User: The target is a DUF4907 domain-containing protein from Fusobacterium, possibly just one domain of it.

Target sequence: MKKILGILTLGAILLGCNNQKVKEYQGVYTYGHEVRIFQDTKSNQGYWLYSDDDTLESLNRKLREEIETKGAVYPEVKLIIKGIDEGKATNGLAEPNDRKMKVIEYRIIDK

Starting minibinder, 73 residues: MSREERLAEARRILEEAQRRFDIAEEVIGKPASKSGAWMALPRLEKYGAEHGLQDDPDFQEIVRRLRELLRAQ

Here is the predicted structure of the unmutated complex.
Amino acid sequence: MKKILGILTLGAILLGCNNQKVKEYQGVYTYGHEVRIFQDTKSNQGYWLYSDDDTLESLNRKLREEIETKGAVYPEVKLIIKGIDEGKATNGLAEPNDRKMKVIEYRIIDK
Amino acid sequence: MSREERLAEARRILEEAQRRFDIAEEVIGKPASKSGAWMALPRLEKYGAEHGLQDDPDFQEIVRRLRELLRAQ
């Protein structure tokens, strides 16, 4: 039963993924000097955002341009994020009691 | 609003941040939310921009003290 073996293989893969689950979040991201904080609208939970690739940096560049060209002060943007809640931050400005979230993708939902 | 009234509100933002850490130290098993406390910095800087305080030396000192408080936690 070759298809049954494929199902068991998928089960083993899911065990490897159970430690980090991608979920969808909606909230407000605030960007500026020493601040990269996303607050979930429903839970009010705060997260320090980062990404392994250029995904979040692309957003940060847009917001930095608003600071530099329009004089924006800690610009805020509403986002829908697909991300991974990685628990307590363990380094830098994201430490100590805040949670860290890895951004997989984002969508700006308004201003 | 007078300059002094605007500065007094800026000081209240700093004092509120300080009280959050003081209260959290007294509550058993519940540390202060760092993200919530760190949001005091955007709030203060926006207040200063909205009220013409960004270049005021007294306002800048309040901002400096808030940053010291937040980084000490």

Where does the binder sit?

Expert: Mainly, its second helix lies across target strand residues T30, V35 and I37, between target Y74 on one side and the loop around D98 on the other. All structures and binding changes here are computed predictions, not laboratory measurements.

User: What does P31S+M39G+P42K do?

Expert: Predicted affinity decreases sharply, and no reliable pose emerges. Binder loop residue P31 only grazes target N97, but on helix 2, M39 covers target T30 and I37, and P42 meets T30, V35 and Y74. Stripping one side chain and charging another plausibly spoils this largely nonpolar patch.

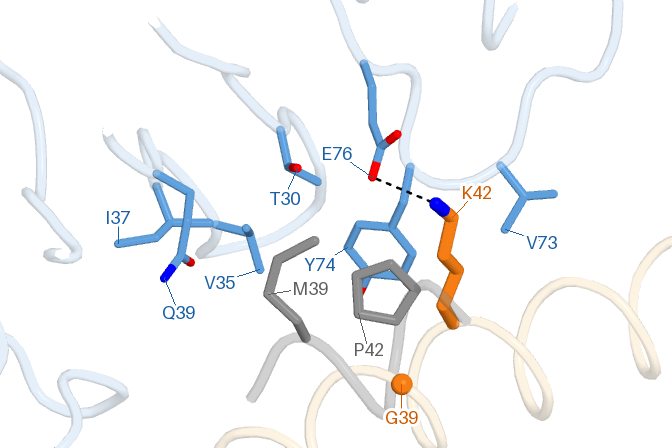
P42K and M39G near target T30, V35, I37 and Y74, with old side chains gray, new ones orange and target residues blue. Throughout, dashed lines are the polar contacts of just the one model drawn; the discussion ignores those that don't recur across predictions.

User: And S35E+E45I?

Expert: This candidate is predicted to bind far worse, with no dependable placement. Binder S35 sits against target I37 and G46, its backbone hydrogen-bonded to D98, which might repel a glutamate. Isoleucine also replaces the binder glutamate resting on target Y74, so either change could be responsible.

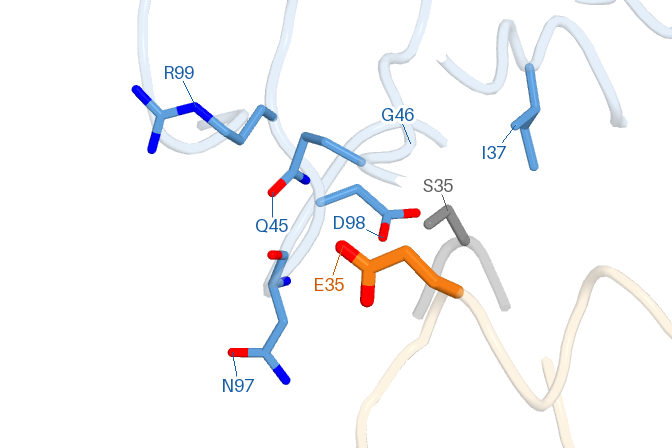
S35E, overlaid on the earlier pose, near target I37, G46 and D98.

User: What about Q18M+S35M+P42V?

Expert: Predicted affinity increases, making this the current lead. Binder M35 keeps target I37 and G46 and reaches Y47 and W48, though the backbone bond to D98 drops out. Its flexible, nonpolar chain may fill space that serine leaves empty. Binder V42 keeps proline's partners and may suit a helix better, while M18, in helix 1, stays off the interface. Binder K46 loses its salt bridge to target E76 but hydrogen-bonds to the V73 backbone. No change can be credited alone.

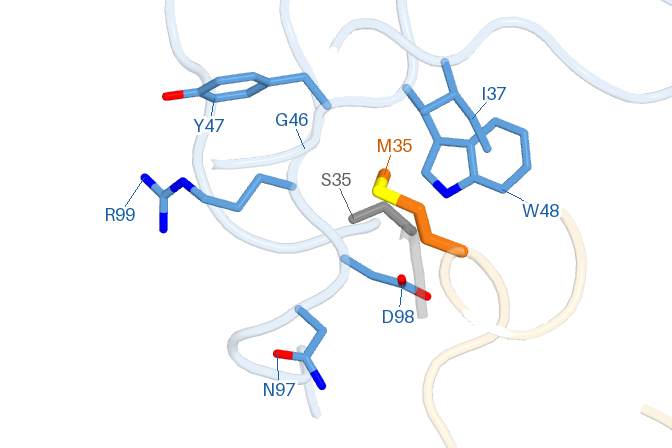
S35M beside target I37, G46, Y47 and W48.

User: How does L41R+V42M+E45F fare?

Expert: It is predicted to weaken binding greatly, leaving the pose uncertain. In the lead, binder L41 brushes target Y74, E45 leans on it, and V42 nestles between it, T30 and V35. Three larger side chains may crowd that tyrosine.

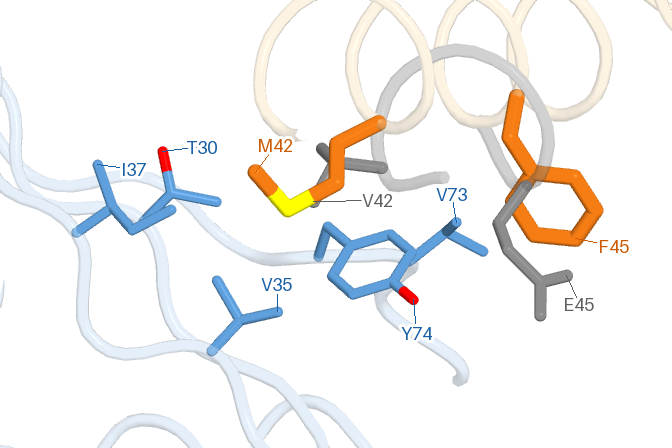
V42M and E45F near target T30, V35 and Y74.

User: And I28H+K30H+K34H?

Expert: Predicted affinity is about the same, so the lead stays. In the binder's loop, position 28 has no lasting contact either way, and H30 merely skims target N97. Binder H34, like the lysine, lightly touches target W48 and D98, now also brushing A94 and E95. These positions appear peripheral.

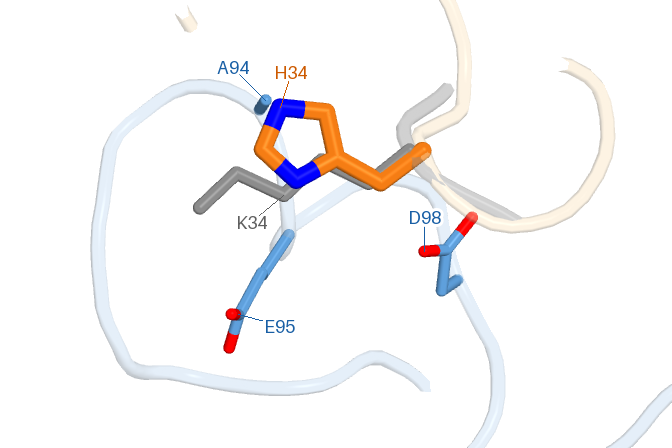
K34H near target A94, E95 and D98.

User: What happens with K30Y+E45Q+K46S?

Expert: Predicted binding falls steeply, without a trustworthy pose. Binder K30 has no steady partner, but E45 and K46 lie against target Y74, and K46 hydrogen-bonds to the V73 and Y74 backbone. Serine is probably too short to do that, and glutamine removes the neighbouring charge.

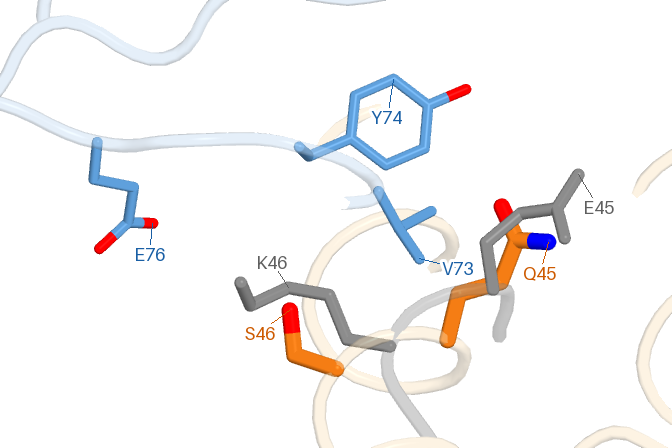
E45Q and K46S near target V73, Y74 and E76.

User: What about K34H+Q54R?

Expert: There is essentially no predicted change, and neither is kept. Binder H34 makes a backbone hydrogen bond to target D98, which needs no particular side chain. Binder loop position 54 only grazes target V73 with either residue.

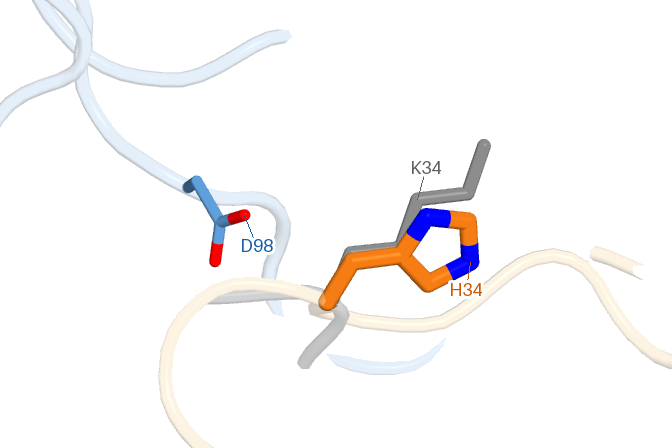
K34H beside target D98.

User: And M35I+M39G?

Expert: The pair is predicted to bind much worse and cannot be placed reliably. In the lead, binder M35 stretches from target I37 to W48, and M39 also covers I37. Branched isoleucine may fit poorly, while glycine removes a contact surface and tends to destabilize helices.

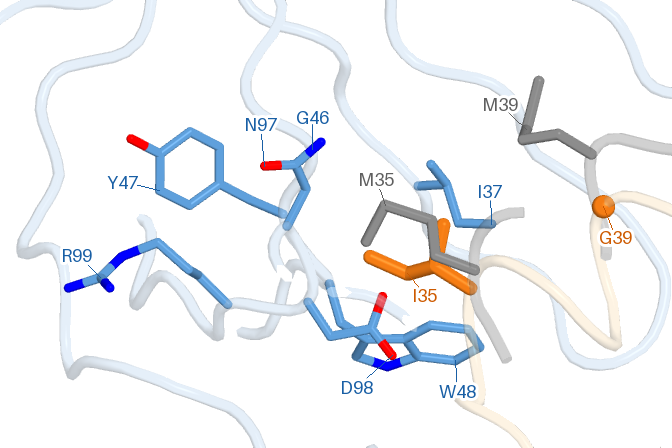
M35I and M39G near target I37, G46, Y47 and W48.

User: What does W38R+R67M do?

Expert: It is predicted to strengthen binding and becomes the current lead. Binder W38 lies against target E34, V35 and W48. Arginine keeps V35 and forms a salt bridge with E34, plausibly suiting this acidic edge. In helix 3, M67 gives up faint contacts with target H33 and Y74. Binder E45 gains a hydrogen bond to target Y74, while S33 loses one to D98. R38 is the likelier contributor, but it is not isolated.

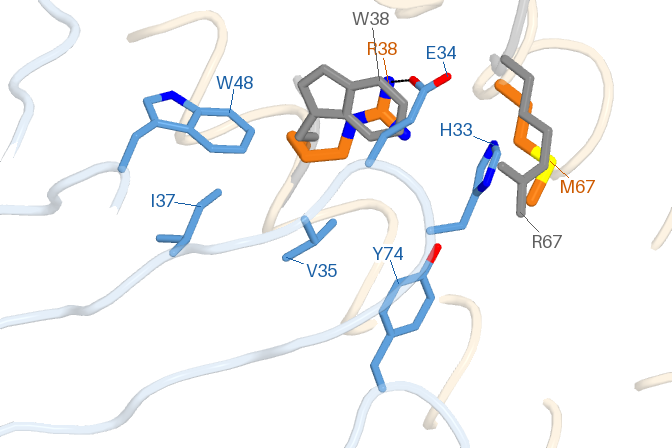
W38R and R67M near target H33, E34, V35 and Y74.

User: How about R3L+M35N+K46F?

Expert: Predicted affinity drops a long way, and no convincing pose remains. Binder R3 hardly reaches target P96, so the other changes are likelier causes. Asparagine puts a short polar group where binder M35 meets target I37 and W48, and phenylalanine cannot make binder K46's hydrogen bonds to the target backbone.

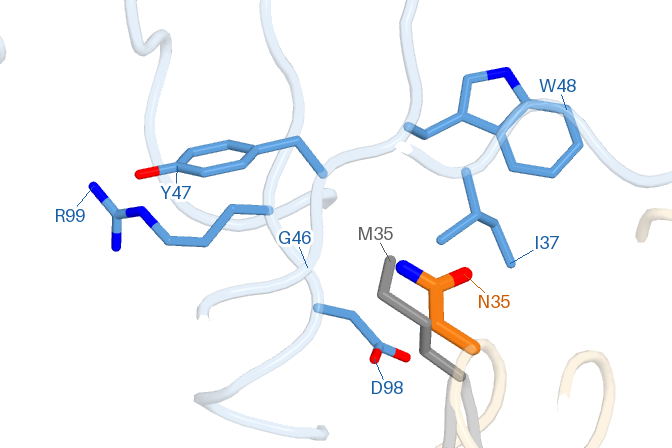
M35N near target I37, Y47, W48 and D98.

User: And R3V+K34H+R71S?

Expert: This candidate is predicted to bind better and takes over as the current lead. On helix 1, V3 settles against target P96, a good nonpolar match, and R6 gains a salt bridge to target E95. Binder H34 also meets E95, while S71 turns a glancing contact with target E34 into a hydrogen bond. Binder M35 gains a backbone bond to target D98, and R38 shifts from target V35 to W48. Since K34H appears in two neutral candidates, the other changes may matter more.

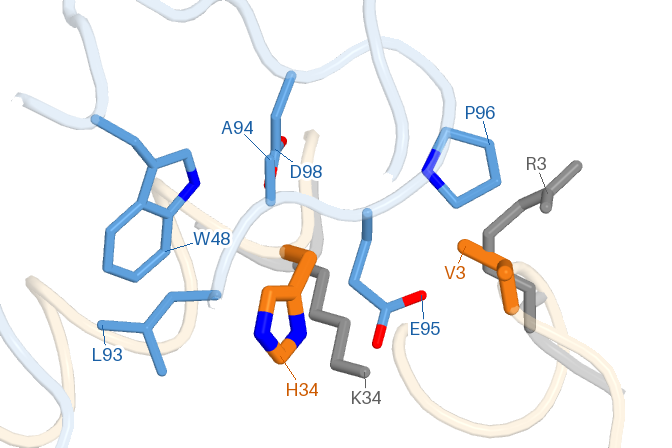
K34H and R3V near target E95, P96 and D98.

User: What about M35L+K46F?

Expert: Binding is predicted to weaken severely, with no credible pose. Leucine is nonpolar, but its branching may not fit methionine's place along target I37, G46, Y47 and W48. Replacing binder K46 also removes its bonds to the target V73 and Y74 backbone, so leucine's own effect is unknown.

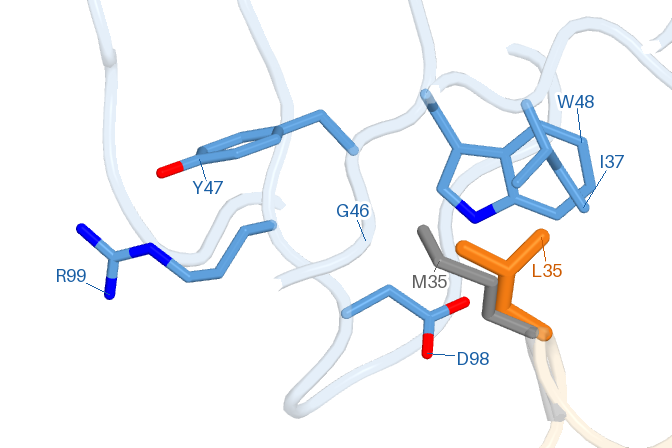
M35L, overlaid on the earlier pose, near target I37, G46, Y47 and W48.

User: And R38K+M39V?

Expert: Predicted affinity decreases greatly. The pose shifts, with binder K38 leaving arginine's partners, target H33, E34 and W48, to touch I37 and form salt bridges with E95 and D98. Binder V39 keeps target I37 but misses T30, and helix 1 loses target P96 and E95. Positive charge alone seems insufficient at binder position 38, though the shorter valine may share the blame.

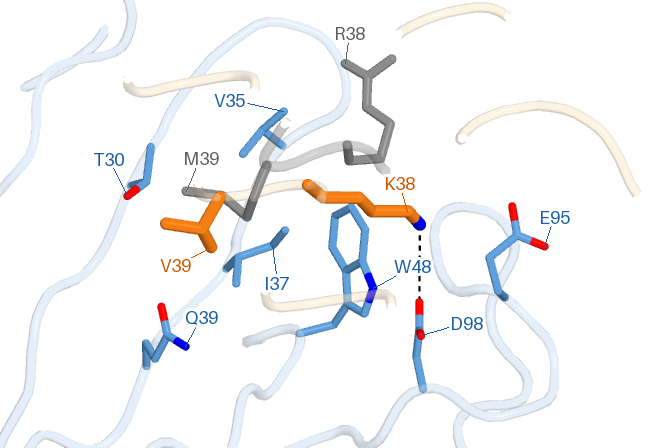
R38K and M39V near target T30, I37, E95 and D98.

User: How does R6K+V42A+S71T fare?

Expert: It is predicted to bind far worse. Binder A42 retains target Y74 but loses T30 and V35, probably leaving a gap. Binder K6 lacks arginine's salt bridge to target E95, V3 leaves target P96, and T71 touches target E34 without serine's hydrogen bond. These losses may add up.

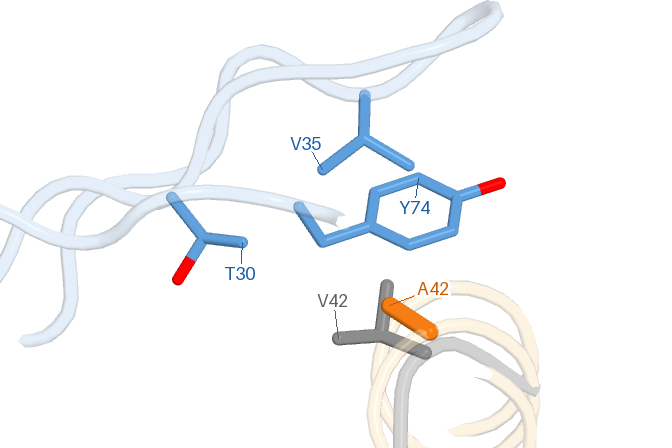
V42A near target T30, V35 and Y74.

User: What about V42I+Q54E?

Expert: A large decrease in affinity is predicted. Binder I42 touches target T30, V35 and Y74 just as valine does, and E54 loses only a faint contact with target V73. Binder R38 lets go of target W48, and M39 of target T30. The extra carbon may nudge the helix, but the contacts do not fully explain the drop.

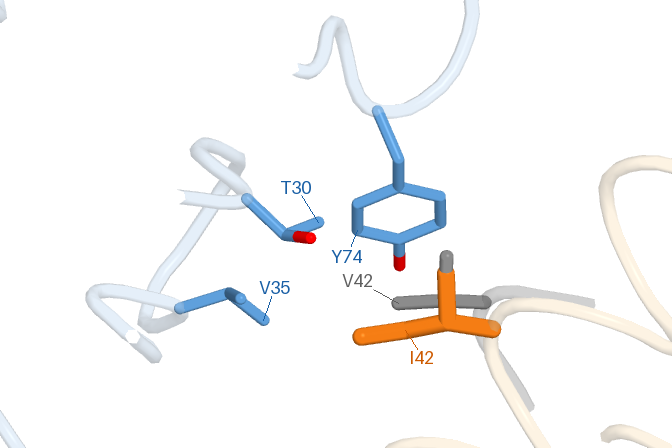
V42I near target T30, V35 and Y74.

User: And M35S+R38W+S71R?

Expert: Restoring these starting residues is predicted to weaken binding substantially, so the lead stands. Binder S35 hydrogen-bonds to target D98 and touches W48, but loses I37, G46 and Y47. Binder W38 adds target V35 but lacks arginine's bond to the H33 backbone, while R71 forms a salt bridge with target E34. The new polar contacts apparently cannot offset the losses.

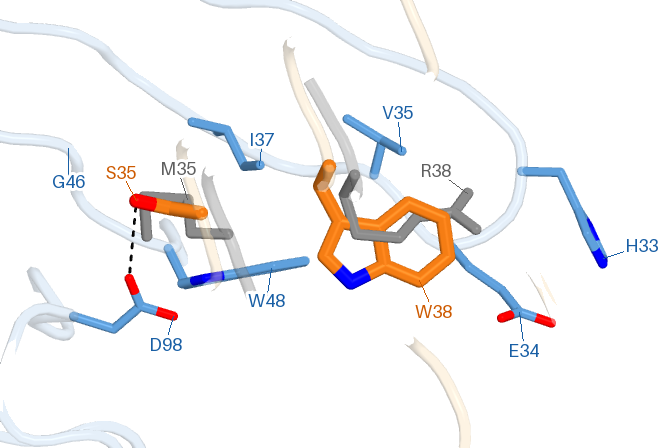
M35S and R38W near target E34, V35, I37, W48 and D98.

User: Which design comes out best?

Expert: The one carrying R3V+Q18M+K34H+S35M+W38R+P42V+R67M+R71S. It is predicted to bind far better than the start, with a confidently modelled interface.

Final sequence: MSVEERLAEARRILEEAMRRFDIAEEVIGKPASHMGARMALVRLEKYGAEHGLQDDPDFQEIVRRLMELLSAQ

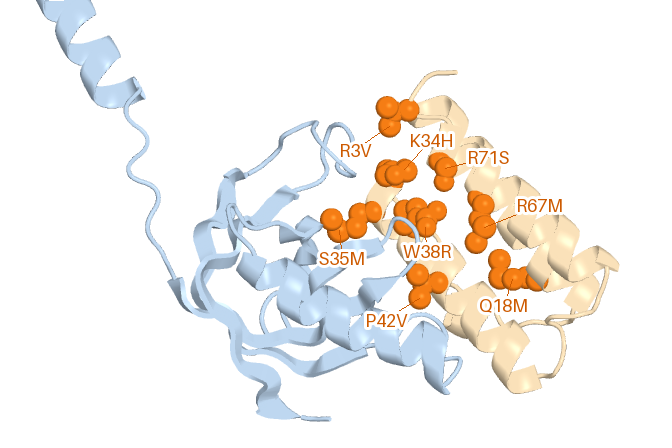
The whole final complex, with the target pale blue, the binder pale orange and side chains that differ from the start as orange spheres.

User: What does this target want from a binder?

Expert: The predictions favor a closely fitted nonpolar face on helix 2: flexible methionine at 35 along target I37, G46, Y47 and W48, methionine at 39 over target T30 and I37, and compact valine at 42 among target T30, V35 and Y74.

Around it, they favor arginine at binder position 38 beside target H33, E34 and W48, glutamate at 45 hydrogen-bonding to target Y74, and lysine at 46 reaching the target V73 and Y74 backbone. At the edges, binder V3 meets target P96, binder R6 and H34 meet target E95, and binder S71 bonds to target E34.

They disfavor short, polar or branched replacements for binder M35, shrinking M39, going larger or smaller than V42, and replacing E45 or K46. Even swapping arginine for lysine at 6 or 38 looks risky. Every candidate combines changes, so these preferences are inferences from groups of changes.